User: How does this starting antibody Fv sit on its target, a tail protein?

Target: MKKTNTNTNSLINALLSRNKPTKVEIDGIDQPIYLRKITIGEQSALYKKVQTEEDTILNNSAYSILYSVCDENGEPMFTEADLPQIAQIDAGTVGELMDAIKKVNRFDEDEAELEKNS

Starting design: VH: QITLKESGPTLVKPTQTLTLTCSFSGFSLSTKNIAVGWIRQPPGKALEWLALIDWDDFTSHTTSLKTRLTISKDTSKNQVVLTMTNMDPVDTATYYCARIKLNYLFLIIEDMIWGQGTTVTVSS VL: ELVLTQPPSVSAAPGQKVTISCSGSSSIVGFLGISWYQQLPGTAPKLLIYDNSRRPSGIPDRFSGSKSGTSATLGITGLQTGDEADYYCGTDGGNRNTLVFGGGTELTVL

The two are predicted to dock like this:
């Protein structure tokens, strides 16, 4: 949408633009990996999966990777069709990816600030 | 300041039903990702998780006691209630309630603030 | 079901360092955030460490945590007589928020 019609479109684009890809490096992987923040819609979807599905850890890890891994422009690298292969990634590598995803989502900083305000 | 206080009977006879109330202040159980849980500790023994209820009415119970435990909340009163049926002398313990902050994205217990505990003795 | 195993006791002198281990019965511990709790005599437990290595506000940095594979470690440096307590590891058990605690470790400061 061009800025010919509304300030509302400019505001939404500005809010969305805050989710810029972060380049991360994983030991032993030469290809650059880009991560984006998991959106509130994706968080809601994941919460529902945790409540209603078995294999909670697999679903949590696999969907976090699915939602967060992107190209340099922020476009998703994976789709749900890739979940069977994502599930084959070894636990050590998944752990490193999950640590990087935590940092990109600024998990520690945001949660610590909320605790101080209680 | 977040505080929790357990209340209920201190002496229960075998086969009776125990009802414990957790009254809390400084937070709301309607806040996303917040749960209240119950943990017990027999004299001189380890902590044993019992059950929790979260902001979205999801409940979880330890498998070994699932058929004996019921957990409920009254968000307007800032209370959570644990009911445990068919009490036995081995259930003698200090019972704690706790505010638990969870992260569902990463399966982490981010925070846990405990009440002072209430000692329940099960004896004839 | 996940089991967390701790040594029943450890001891060290004031000013020294001690470590307390927590071993998981399953490789799923690699995906889980391990927490540590201190229970001083006659008191309720208090959270010391969450997500393997993070300290809540108010916990001094002489308490530290780490995890490697299926094993987590609590480290305490500069031991004080006031550190004499029971220490528990814990985690979300990875199944619909089923919490799990280790068996506890009694720390004696001699």
């Amino acid at each position: 949408m061009k800025k010919t019609n509304t300030n509302t479109n400019s505001l939404i684009n500005a809010l969305l633009s805050r989710n810029k890809p972060t380049k991360v490096e994983i030991d032993g992987i030469d290809q650059p990996i880009y991560l984006r923040k998991i959106t509130i819609g994706e968080q809601s979807a994941l919460y529902k999966k945790v409540q209603t599905e078995e294999d909670t850890i697999l679903n949590n890890s696999a969907y976090s990777i699915l939602y967060s891994v992107c190209d340099e422009n922020g476009e998703p690298m994976f789709t749900e069709a890739d979940l069977p292969q994502i599930a084959q990634i070894d636990a050590g590598t998944v752990g490193e990816l999950m640590d990087a995803i935590k940092k990109v989502n600024r998990f520690d900083e945001d949660e610590a600030e909320l605790e101080k305000n209680s | 300041q977040i505080t929790l206080k357990e209340s209920g009977p201190t002496l229960v006879k075998p086969t009776q039903t125990l009802t414990l109330t957790c009254s809390f202040s400084g937070f709301s159980l309607s806040t996303k990702n917040i749960a209240v849980g119950w943990i017990r500790q027999p004299p001189g023994k380890a902590l044993e998780w019992l059950a929790l209820i979260d902001w979205d009415d999801f409940t979880s119970h330890t498998t070994s006691l699932k058929t004996r435990l019921t957990i409920s909340k009254d968000t307007s009163k800032n209370q959570v209630v644990l009911t445990m049926t068919n009490m036995d002398p081995v259930d003698t313990a200090t019972y704690y309630c706790a505010r638990i902050k969870l992260n569902y994205l990463f399966l982490i217990i981010e925070d846990m603030i405990w009440g002072q505990g209430t000692t329940v003795t099960v004896s004839s | 079901e996940l089991v967390l195993t701790q040594p029943p006791s450890v001891s060290a002198a004031p000013g020294q360092k001690v470590t307390i281990s927590c071993s998981g019965s399953s490789s799923i511990v690699g995906f889980l955030g391990i927490s540590w709790y201190q229970q001083l005599p006659g008191t309720a437990p208090k959270l010391l460490i969450y997500d393997n290595s993070r300290r809540p506000s108010g916990i001094p940095d002489r308490f530290s945590g780490s995890k490697s594979g299926t094993s987590a470690t609590l480290g305490i440096t500069g031991l004080q007589t006031g550190d004499e307590a029971d220490y528990y590891c814990g985690t979300d058990g990875g199944n619909r928020n089923t919490l799990v605690f280790g068996g506890g470790t009694e720390l004696t400061v001699l």

Expert: The structures and binding effects described here, however plausible, are computed rather than measured. Numbering is sequential along each chain. Binder residues carry HC (heavy chain) or LC (light chain); unprefixed residues are the target's.

CDR-H3 lies across the target's helices: HC Y104 against Y47 and V50, HC L105 against Q43 and L46, and HC F106 among M98, I101, K102 and F107. CDR-H2 meets Y47 and Q51, CDR-L1 gathers around I57, and LC D51 in CDR-L2 forms a salt bridge with K102.

User: Does LC G30->E/F31->L reduce predicted affinity?

Expert: No, predicted affinity increases, making this mutant the working design. In CDR-L1, glutamate reaches A91 where glycine had no steady partner, and leucine keeps phenylalanine's contacts with I57, A91 and V94. The added packing may outweigh HC contacts lost at Y47 and F107, though neither mutation can be credited alone.

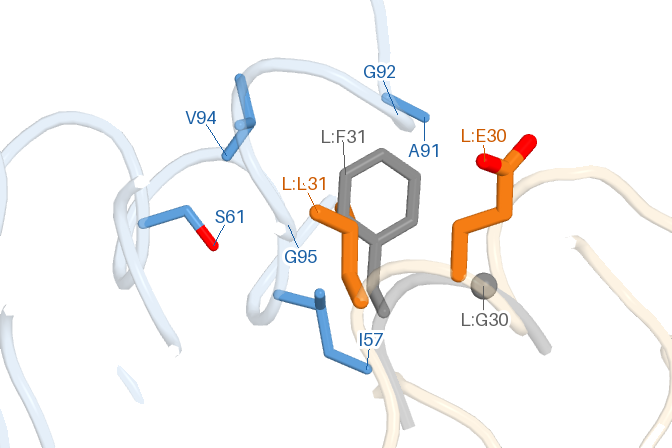
LC G30->E/F31->L near I57, A91 and V94, with old side chains gray, new ones orange and target residues blue. In every panel, a dashed line is a polar contact in that particular model; the text counts only contacts that most of the models share.

User: Is HC F106->L/LC R96->Y an upgrade over the working design?

Expert: No, it is a predicted downgrade. HC F106 spans M98, I101, K102 and N105, whereas leucine reaches only K102, probably underfilling this largely nonpolar patch. In CDR-L3, tyrosine also loses the backbone hydrogen bond from LC R96 to T56.

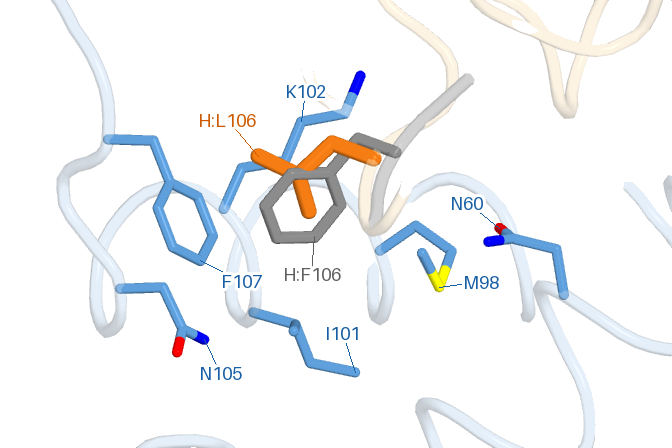
HC F106->L beside M98, I101 and K102.

User: Is modelled binding enhanced by HC Y104->M/I108->T?

Expert: No, modelled binding is diminished. Methionine rests on Y47 as tyrosine does, and threonine, like isoleucine, only grazes K102. Hydrogen bonding shifts from HC D54 to HC D56, but the contacts do not clearly explain the decline.

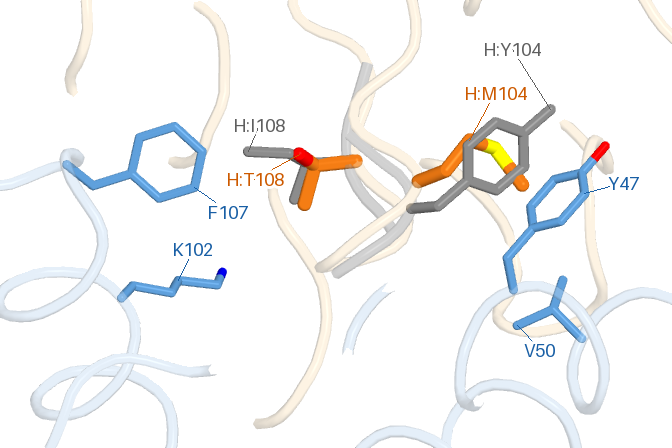
HC Y104->M/I108->T with Y47, V50 and K102.

User: Does HC Y104->R/F106->L lose or gain predicted affinity?

Expert: It loses a great deal of predicted affinity. The mutant cannot be placed reliably, so its contacts are unknown. Removing the aromatic rings that cover Y47 and the M98 patch plausibly deprives CDR-H3 of its grip.

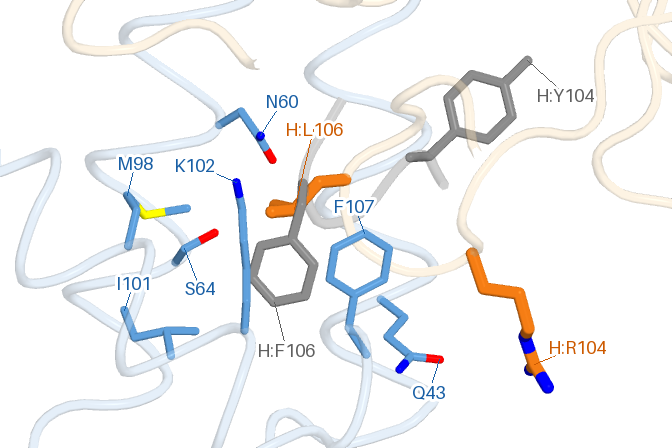
HC Y104->R/F106->L with N60, M98 and K102.

User: Is HC D54->K/LC G94->N predicted to strengthen or weaken binding?

Expert: Neither; predicted binding stays about the same, and the working design stands. Lysine trades aspartate's hydrogen bond to Y47 for one to Q51, while asparagine loses glycine's backbone bond to I57. New hydrogen bonds from HC D56 and a salt bridge between HC K66 and E53 may compensate.

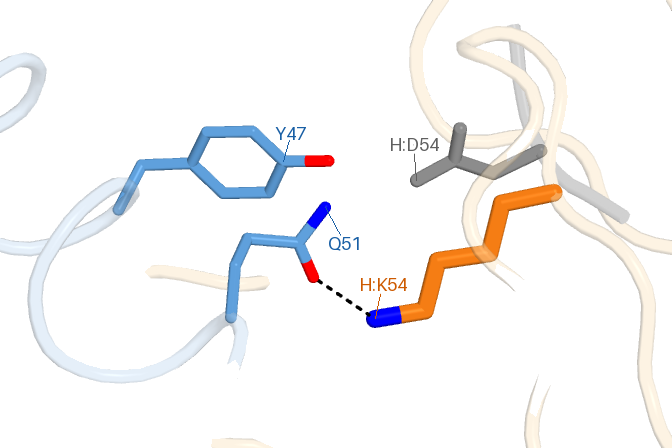
HC D54->K beside Y47 and Q51.

User: Does LC R96->K/N97->V reduce computed affinity?

Expert: No, computed affinity rises, and both mutations join the working design. Lysine keeps the backbone bond to T56 and adds packing against E54; valine, like asparagine, merely brushes V50. Neighboring LC N95 gains contacts with D55 and the T56 backbone, suggesting that CDR-L3 settles better against this acidic loop.

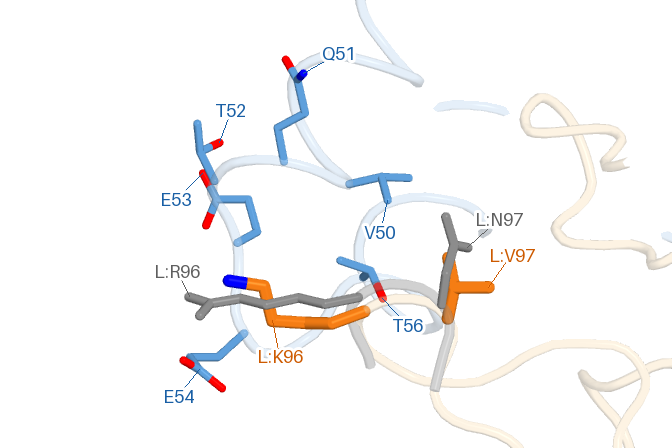
LC R96->K/N97->V near V50, E54 and T56.

User: Is HC F106->D/LC N95->Y an upgrade?

Expert: No, it is a large predicted downgrade, and the pose shifts. Aspartate forms a salt bridge with K102 but abandons M98, I101 and N105, so charge seems a poor substitute for the ring. Tyrosine leans on E54, giving up asparagine's hydrogen bonds to T56 and I57. Either loss could matter.

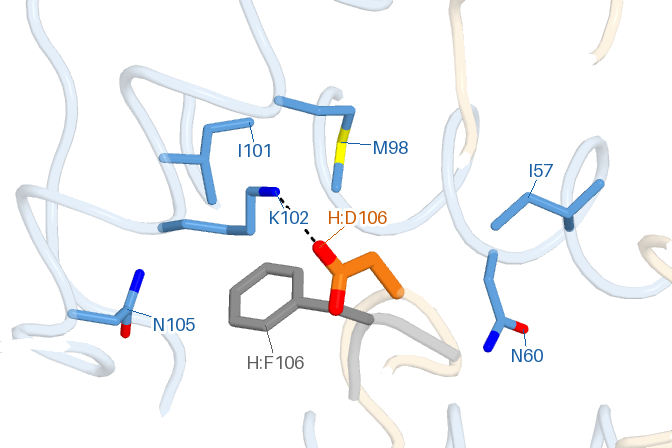
HC F106->D with M98, I101 and K102.

User: Is predicted binding enhanced by HC D56->I/LC N95->M?

Expert: No, it is predicted to diminish. Isoleucine still touches Y47 but lacks aspartate's hydrogen bond to Q51. Methionine moves to V50, leaving asparagine's bonds to T56 and I57 unmade, and LC K96 loses its bond to T56. Nonpolar side chains may suit these polar sites poorly.

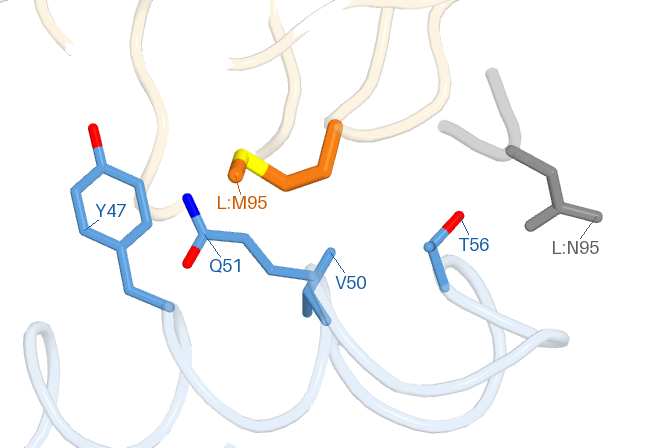
LC N95->M near V50 and T56, with the old binder laid onto the new pose.

User: Does LC L31->Y/D92->V lose or gain modelled affinity?

Expert: It gains modelled affinity and becomes the working design. Tyrosine retains leucine's contacts with I57, A91 and V94 and extends to S61. Valine skims I57, where aspartate had no stable contact, and HC Y104 gains a backbone bond to N60. Fuller packing, removal of a charge near hydrophobic I57, or both could be responsible.

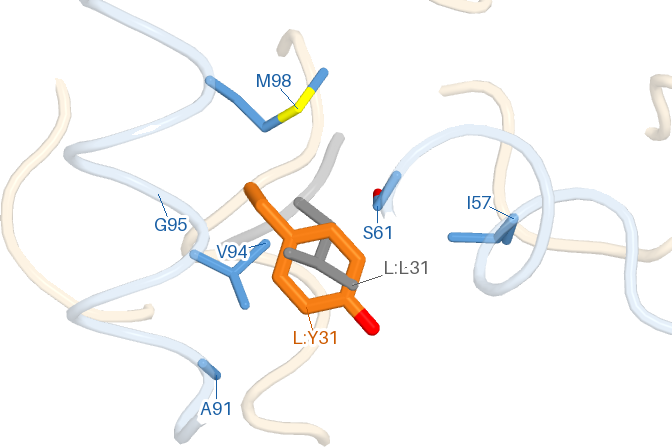
LC L31->Y among I57, S61, A91 and V94.

User: Is HC D56->V/LC G93->H predicted to strengthen or weaken binding?

Expert: It is predicted to weaken it. Valine stays against Y47 without aspartate's bond to Q51, and histidine, like glycine, hardly reaches I57. Hydrogen bonds from HC Y104 to N60 and LC N95 to T56 also disappear, so the cost may lie partly elsewhere in the interface.

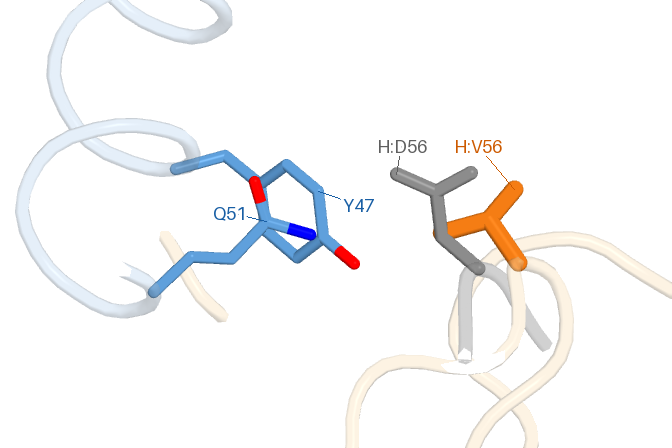
HC D56->V beside Y47 and Q51.

User: Does HC D54->L/LC D51->W reduce predicted affinity?

Expert: Yes, predicted affinity falls sharply, and no dependable pose emerges. Leucine cannot reproduce aspartate's hydrogen bond to Y47, nor can bulky tryptophan form the salt bridge with K102. The earlier tolerance of HC D54->K casts suspicion on the LC mutation without isolating it.

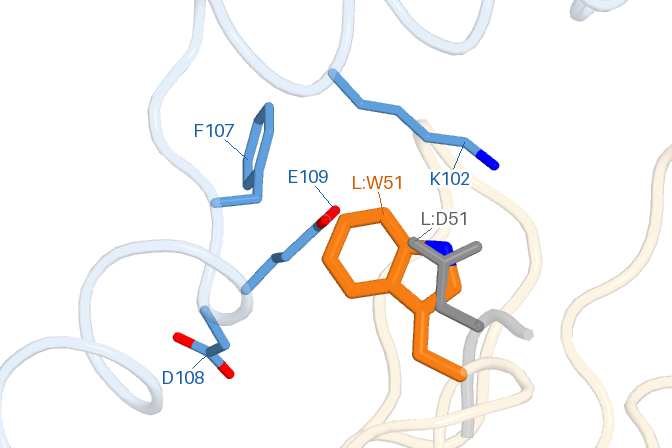
LC D51->W with K102, F107 and D108.

User: Is HC D56->N/LC Y31->I an upgrade?

Expert: No, it is a predicted sideways move, leaving the working design unchanged. Asparagine keeps Y47 but loses the bond to Q51, which therefore seems dispensable. Isoleucine holds A91 and V94 while releasing I57 and S61; LC I28 picks up I57, perhaps compensating.

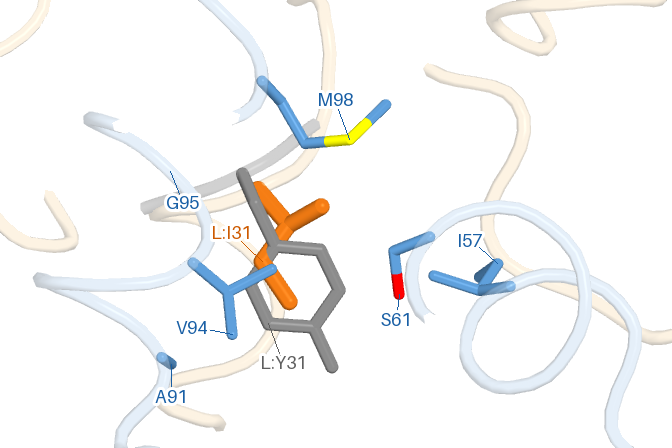
LC Y31->I near I57, S61, A91 and V94.

User: Is computed binding enhanced by HC L105->F/LC S27->L?

Expert: No, computed binding is diminished. Phenylalanine keeps I38 and the backbone bond to N60, exchanging Q43 for L46, S64 and Y67. LC position 27 only grazes A91 either way. HC F106 loses N105, hinting that the larger ring disturbs its neighbor, but the contacts offer no firm explanation.

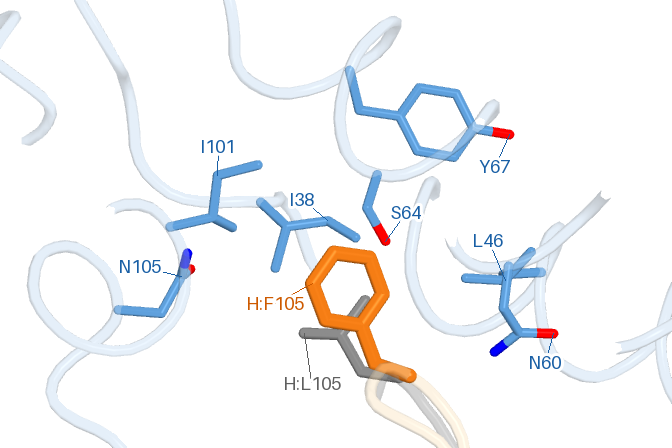
HC L105->F among I38, L46, S64 and Y67.

User: Does HC N103->Y/Y104->K lose or gain predicted affinity?

Expert: It loses predicted affinity. The new tyrosine forfeits asparagine's contact with F107, while lysine keeps Y47 and N60 but not V50. HC D54, HC W55 and HC D56 all lose contacts with Y47, suggesting that the original tyrosine helps organize this region.

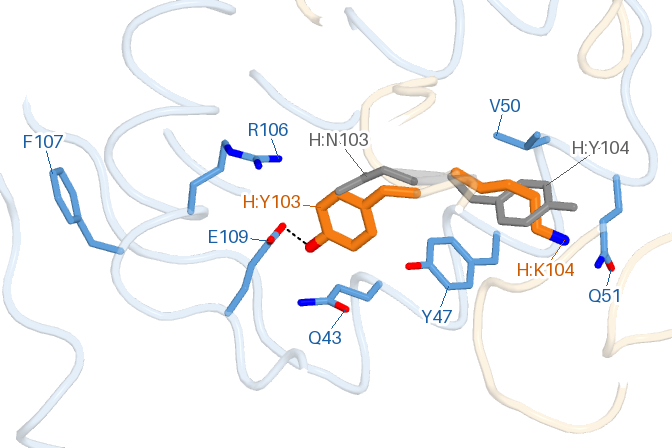
HC N103->Y/Y104->K with Y47, V50 and F107.

User: Which design is best overall?

Expert: The working design, carrying LC G30->E/F31->Y/D92->V/R96->K/N97->V relative to the start. Its predicted binding is far better than the starting design's, and its interface is confidently modelled.

Final design: VH: QITLKESGPTLVKPTQTLTLTCSFSGFSLSTKNIAVGWIRQPPGKALEWLALIDWDDFTSHTTSLKTRLTISKDTSKNQVVLTMTNMDPVDTATYYCARIKLNYLFLIIEDMIWGQGTTVTVSS VL: ELVLTQPPSVSAAPGQKVTISCSGSSSIVEYLGISWYQQLPGTAPKLLIYDNSRRPSGIPDRFSGSKSGTSATLGITGLQTGDEADYYCGTVGGNKVTLVFGGGTELTVL

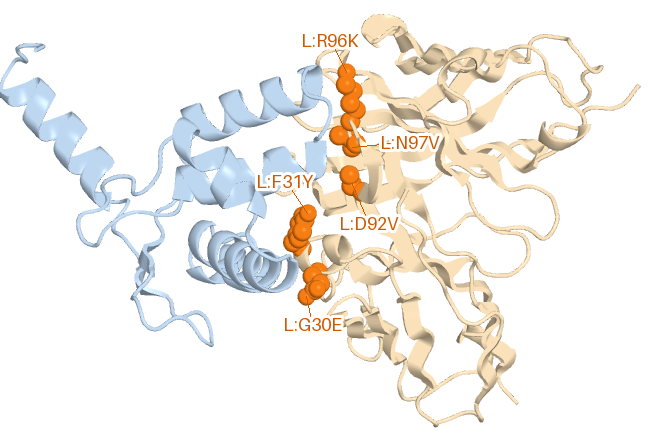
The final complex, with the target pale blue, the binder pale orange and side chains that differ from the start as orange spheres.

User: What does this target want from a binder?

Expert: Because the mutations come in pairs, individual preferences are inferences. The predictions favor an aromatic CDR-H3: HC F106 against M98, I101 and K102, and HC Y104 against Y47 and V50, with leucine between them and backbone bonds to N60. Around that core, they favor a ring or aliphatic side chain at LC position 31 over A91 and V94, LC E30 beside A91, acidic LC D51 facing K102, and small, polar LC N95 with LC K96 along the stretch from E54 to T56. HC position 56 appears to suit aspartate or asparagine.

They disfavor shrinking or charging the CDR-H3 aromatics, enlarging HC L105, and placing hydrophobic or bulky side chains at HC D56, LC D51 or LC N95.